Designing a minibinder for a bacterial winged helix-turn-helix protein

The binder covers a largely nonpolar patch on the helices and neighbouring strands of its target, a bacterial winged helix-turn-helix domain-containing protein. Two tyrosines and several other polar or charged side chains share this surface. The 77-residue binder meets it mainly through helices 1 and 3.

Target sequence: MSQDIGEVAGNIWHALDEKKELPISQISKMIKAKDAITYQGLGWLAREGKLCYRTEGRRTFISLNEPALLGRPVKA

Starting binder sequence: STSLLFKIFRLMFYITEALKNVKSKEELEELLKKAAEEAEELREMAEDMEDDEDVQYALSILDETLKRFKDFKFKPQ

A model of the two together, with the target as the first chain:
């Protein structure tokens, strides 16, 4: 099983950073990966505490666990 | 309920990472036995979540992944 879970996790992170929130069913399509390795990548991010979720009806939506939590200086 | 999906995702990540360090068929069998026990516990937690399509699909992917790992072959280097 020659899989790059860290690379997949990074792709998931970037997709969530761009879209802000995605239903789980869309994540594998968004990053163009199979479901199994996508779920492994989600596991990587979840273990790092980087994910949030909410449930709406029968579906679960994933977002990043506070991109602004790290409170960096804003110079805009 | 809500954290169940994350538990499934973390288990799949853990199994795949642990497989990188398996050096014998006995170690593989032990890893997969423990993973199957955890997967069964997750299925029991999901028994009253039959309408949660994401949980049910994730469980099916986990089960398929574990079955594929049972045929994992070691090659001496």

Nothing here is measured in a lab: every structure and every effect comes from a computer prediction. Each design adds swaps to the baseline, the best binder so far, and is compared with it. Swaps are always in the binder, and residues belong to the binder unless assigned to the target.

1. What happens with T2I/F9K, in the opening loop and helix 1? Result: The design ranks far lower. In the baseline, Thr2 hydrogen-bonds to target Tyr53, while Phe9 nestles among target Ile24, Tyr39 and Leu42. The variant cannot be placed reliably, so its contacts are unknown, but putting a charged lysine among those nonpolar groups is a plausible cost.

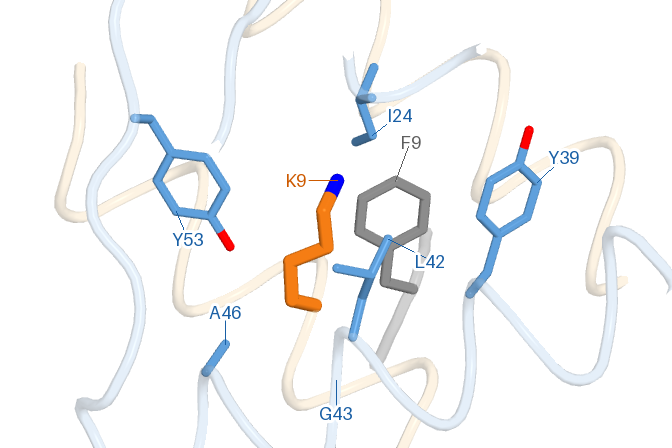
F9K is shown with the old side chain gray, the new one orange and target residues, including Ile24, Tyr39 and Leu42, blue. Each close-up shows one of several predicted models, with close polar atoms joined by dashes; some don't hold up in repeat predictions, and the text doesn't count them.

2. How does F9H/Y57E fare? Result: It is a large predicted loss, with no dependable binding arrangement. Histidine makes position 9 more polar, and glutamate replaces a helix 3 tyrosine that lies against target Asp35 and Tyr39 and hydrogen-bonds to the former. Repulsion between the two acids may contribute.

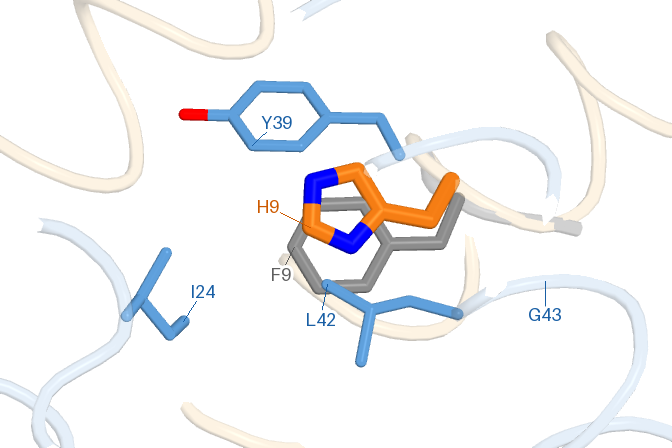
F9H is laid onto the earlier design's pose beside target Ile24, Tyr39 and Leu42.

3. What does F6I/R10Q do in helix 1? Result: The modelled interface deteriorates. Phe6 reaches target Ala46, Leu51, Tyr53 and Ile62, whereas Ile6 reaches only the tyrosine. Arg10 lies along target Gly43, Ala46 and Arg47, whereas Gln10 keeps only the alanine. Either loss of coverage could be responsible.

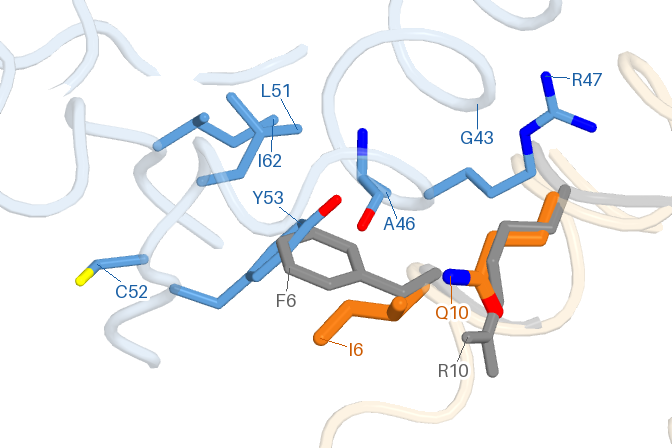
F6I/R10Q is shown near target Ala46, Arg47, Leu51, Tyr53 and Ile62.

4. What follows from M12S/D54T? Result: The pair is computed to be unfavorable. Met12 in helix 1 spans target Ala36, Tyr39 and Gln40, but the short serine meets only the glutamine. In helix 3, Thr54 gives up Asp54's hydrogen bond to the backbone of target Thr60 and merely grazes the surface.

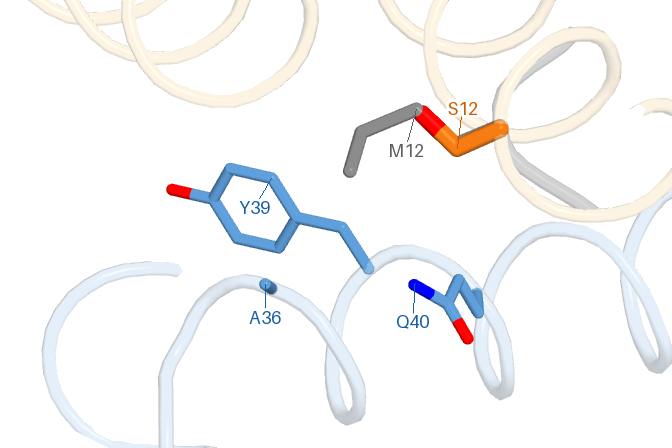
M12S is shown with target Ala36, Tyr39 and Gln40.

5. Where does S3P/R10I rank? Result: It ranks higher and becomes the baseline. In the loop, Pro3 rests against target Tyr53, which Ser3 only brushes, although Thr2 stops packing there. Ile10 covers target Gly43, Ala46 and Arg47 as arginine does, and Asp51 gains a salt bridge to target Arg58. Proline's fit against an aromatic ring may help, as may removing a positive charge beside target Arg47.

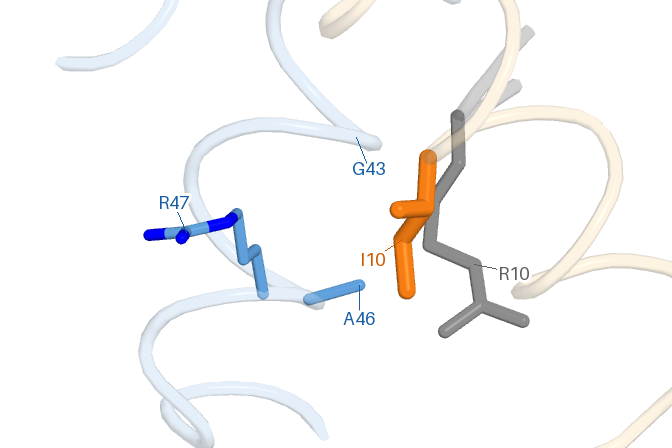
R10I is shown with target Gly43, Ala46 and Arg47.

6. What is the effect of F9P/I61T? Result: It is predicted to be damaging. Pro9 keeps target Tyr39 and Leu42 but loses target Ile24, and Asp51's salt bridge disappears. Thr61 in helix 3 still meets target Ala36 and Tyr39. Proline, which is smaller than phenylalanine and tends to disrupt helices, seems the likelier cause.

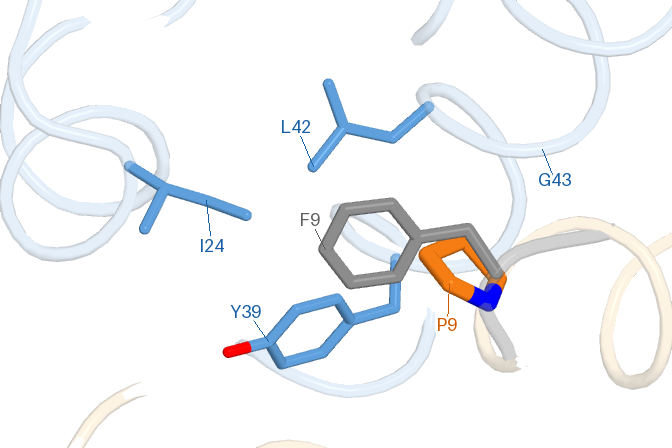
F9P is shown beside target Ile24, Tyr39 and Leu42.

7. How does Y14D/T16A in helix 1 compare? Result: The modelled interface improves, and both swaps join the baseline. Tyr14 has no consistent partner, whereas Asp14 forms a salt bridge with target Arg47. Ala16 retains threonine's contact with target Gln40 but lets go of target Ile5. The new charge pair is an appealing explanation, though neither swap is tested alone.

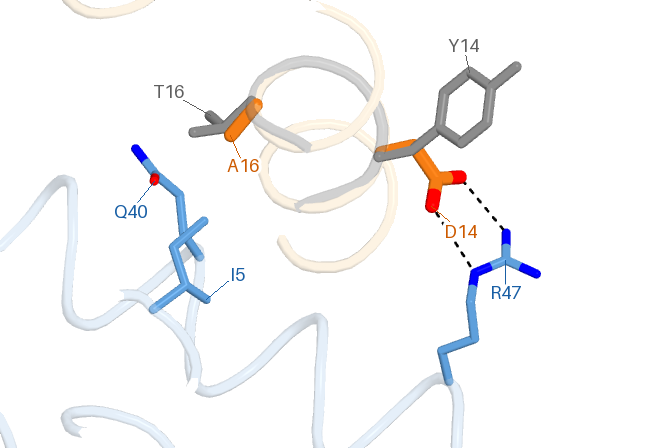
Y14D/T16A is shown with target Ile5, Gln40 and Arg47.

8. What comes of F6H/I61L? Result: It ranks about the same, so the baseline stays. His6 loses target Leu51 and Ile62 but keeps target Ala46 and Tyr53, adding a hydrogen bond to the latter. That bond may compensate, along with Phe9's new contacts with target Tyr53 and Ile62. Leu61 matches isoleucine's contacts with target Asp35, Ala36 and Tyr39.

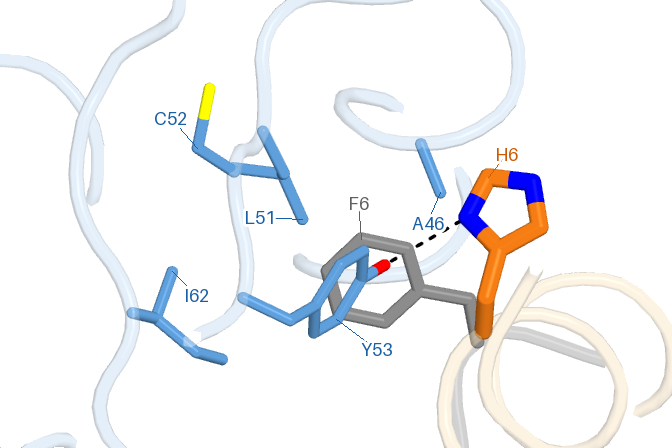
F6H is shown near target Ala46, Leu51, Tyr53 and Ile62.

9. How does the interface respond to F13Y/I61P? Result: The pair is predicted to be tolerated, without a gain, and is not kept. Like Phe13 in helix 1, Tyr13 contacts target Ile5, Gln40, Gly43, Trp44 and Arg47, suggesting room for a hydroxyl. Pro61 loses target Asp35 but holds the other two partners.

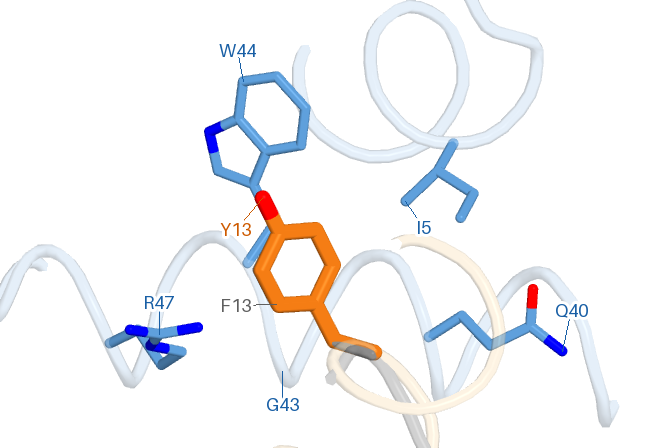
F13Y is shown among target Ile5, Gln40, Trp44 and Arg47.

10. What about I10Y/D54N? Result: This design ranks lower. Tyr10 meets target Ala46 and Arg47, just as the baseline's Ile10 does. Asn54 touches target Ile24 and hydrogen-bonds to the backbone of target Arg58 instead of target Thr60. The shifted bond, the lost charge or the bulkier ring could each matter.

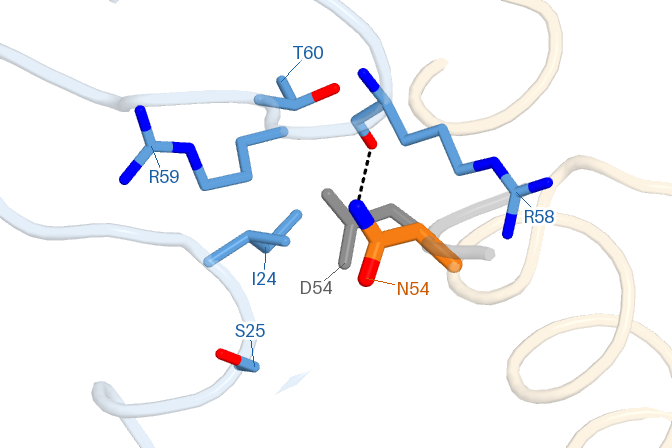
D54N is shown near target Ile24, Arg58 and Thr60.

11. What does M12F/F69A bring? Result: The ranking is essentially unchanged, and the baseline stands. Phe12 spans target Ala36, Tyr39 and Gln40 as methionine does, so another large nonpolar side chain appears to serve. Phe69 in helix 3 only skims target Gln40, leaving little to lose when Ala69 falls out of contact.

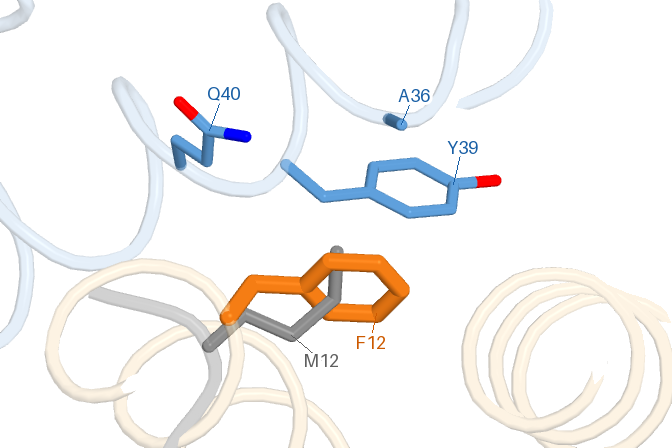
M12F is shown with target Ala36, Tyr39 and Gln40.

12. How does F9R/Y57N turn out? Result: It is computed to be strongly unfavorable. Arg9 preserves the contacts with target Ile24, Tyr39 and Leu42 and even hydrogen-bonds to the tyrosine, but burying its charge may cost more than that bond returns. Asn57 loses target Asp35 and hardly reaches target Tyr39.

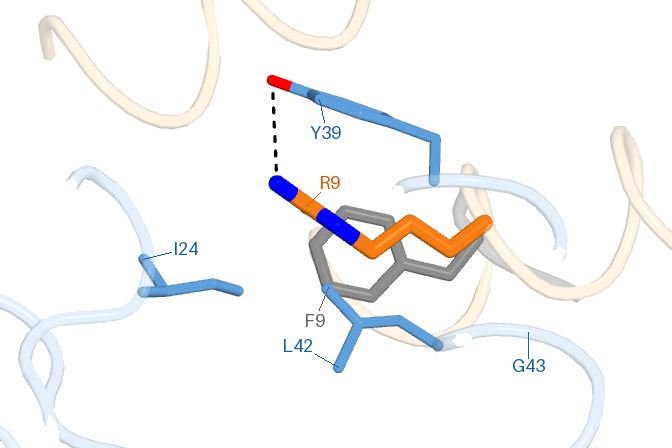
F9R is shown beside target Ile24, Tyr39 and Leu42.

13. What happens when helix 1 carries L5Y/I10W? Result: The modelled interface deteriorates sharply. Tyr5 keeps leucine's contacts with target Ile24 and Thr60, and Trp10 adds target Gly43 to isoleucine's partners. However, Asp54 loses its bond to the target backbone. The larger rings may prevent the binder from seating closely.

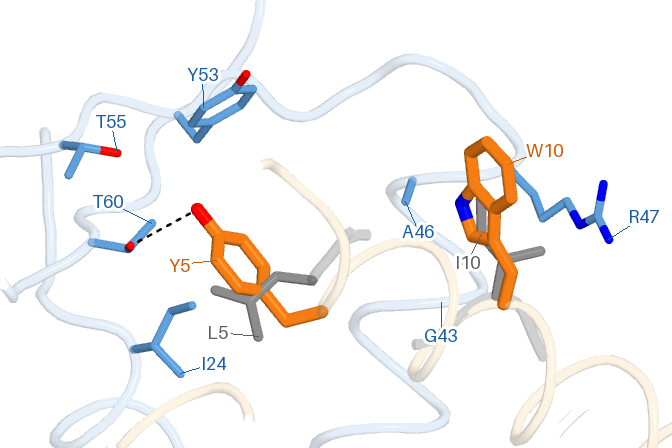
L5Y/I10W is shown near target Ile24, Ala46, Arg47 and Thr60.

14. Where does P3I/A16T land? Result: It is a predicted loss. Ile3 trades proline's contact with target Tyr53 for target Lys75, while Thr2 settles against target Tyr53 and Thr60. Thr16 regains target Ile5 and hydrogen-bonds to target Gln40. These added contacts do not explain the decline; losing proline's rigidity might.

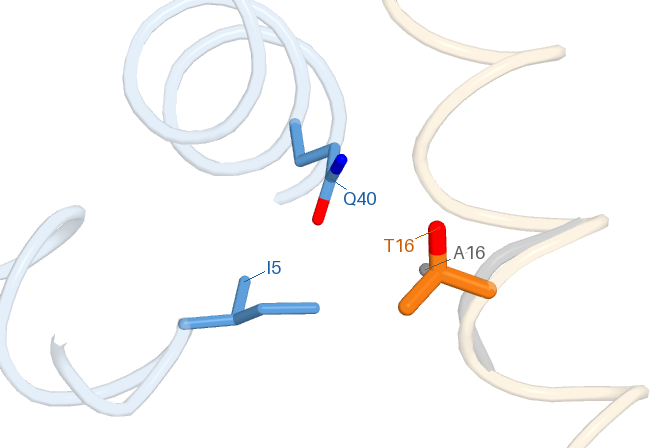
A16T is shown with target Ile5 and Gln40.

15. What is the outcome of F13Y/Y57F? Result: It ranks about level with the baseline and is not carried forward. Tyr13 again preserves phenylalanine's contacts. Phe57 still lies against target Asp35 and Tyr39 without the hydrogen bond, suggesting that the ring matters more than its hydroxyl.

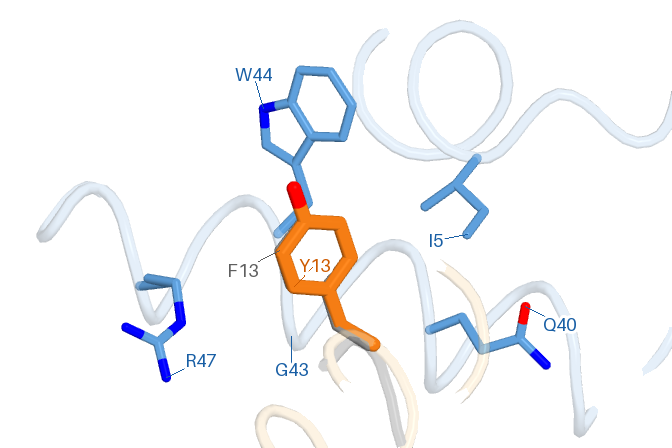
F13Y is shown beside target Ile5, Gln40, Gly43, Trp44 and Arg47.

16. How does P3F/L5Y perform? Result: The swaps are predicted to be damaging. Phe3 makes only glancing contact with target Tyr53, proline's partner. Tyr5 keeps target Ile24 and Thr60 and hydrogen-bonds to the threonine, but Asp54's backbone bond disappears. Both designs containing L5Y lose that bond, hinting at crowding.

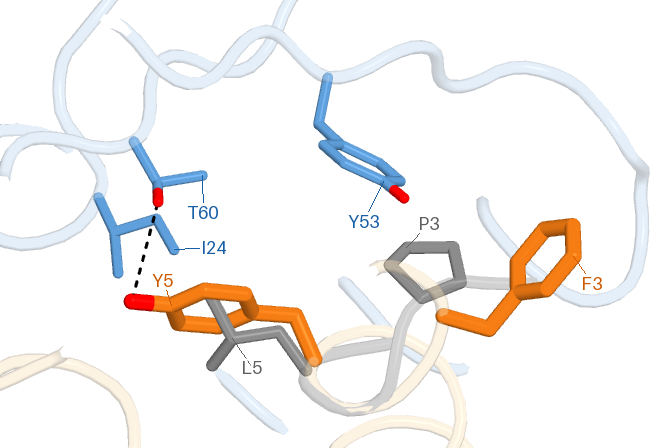
P3F/L5Y is shown with target Ile24, Tyr53 and Thr60.

17. What does F6T/A58N do? Result: It ranks far lower. Thr6 touches and hydrogen-bonds to target Tyr53 but loses target Ala46, Leu51 and Ile62. Phe9 shifts from target Ile24 to target Tyr53 and Ile62. Asn58 in helix 3 meets target Tyr39 as alanine does. Underfilling at position 6 and added polar bulk at position 58 may both hurt.

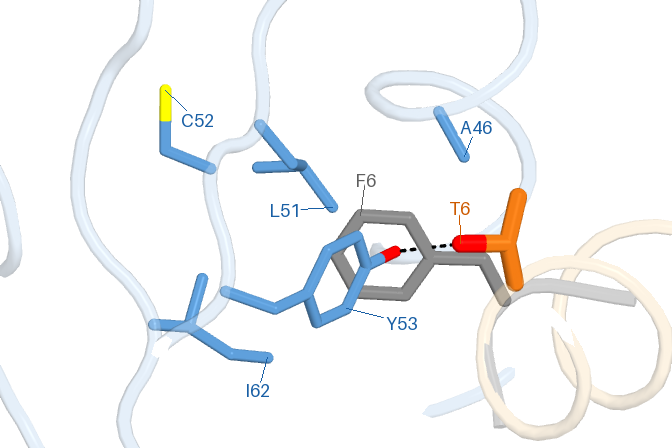
F6T is shown near target Ala46, Leu51, Tyr53 and Ile62.

The best binder overall is design 7, carrying S3P/R10I/Y14D/T16A. It ranks higher than the start, and its interface is predicted with confidence.

Final binder sequence: STPLLFKIFILMFDIAEALKNVKSKEELEELLKKAAEEAEELREMAEDMEDDEDVQYALSILDETLKRFKDFKFKPQ

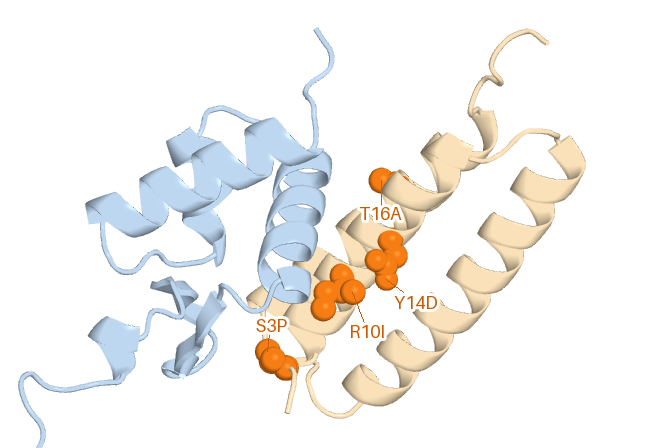
The final complex is shown with the target pale blue, the binder pale orange and side chains that differ from the start as orange spheres.

What does this target want from a binder? Since swaps come in pairs, individual preferences are inferred. The predictions favor a nonpolar face on helix 1: phenylalanine at 9 against target Ile24, Tyr39 and Leu42, phenylalanine or histidine at 6, methionine or phenylalanine at 12, and phenylalanine or tyrosine at 13. Medium-sized Leu5 and Ile10 complete that face. Around it, they favor Pro3 against target Tyr53, and Ala16 together with Asp14, which pairs with target Arg47.

On helix 3, the predictions favor Asp54 bonded to the backbone of target Thr60, an aromatic ring at 57 and small Ala58 against target Tyr39, while position 61 accepts isoleucine, leucine or proline. They disfavor designs with charge, histidine or proline at 9, bulky rings at 5 or 10, isoleucine or threonine at 6, or smaller polar side chains at 12 or 57.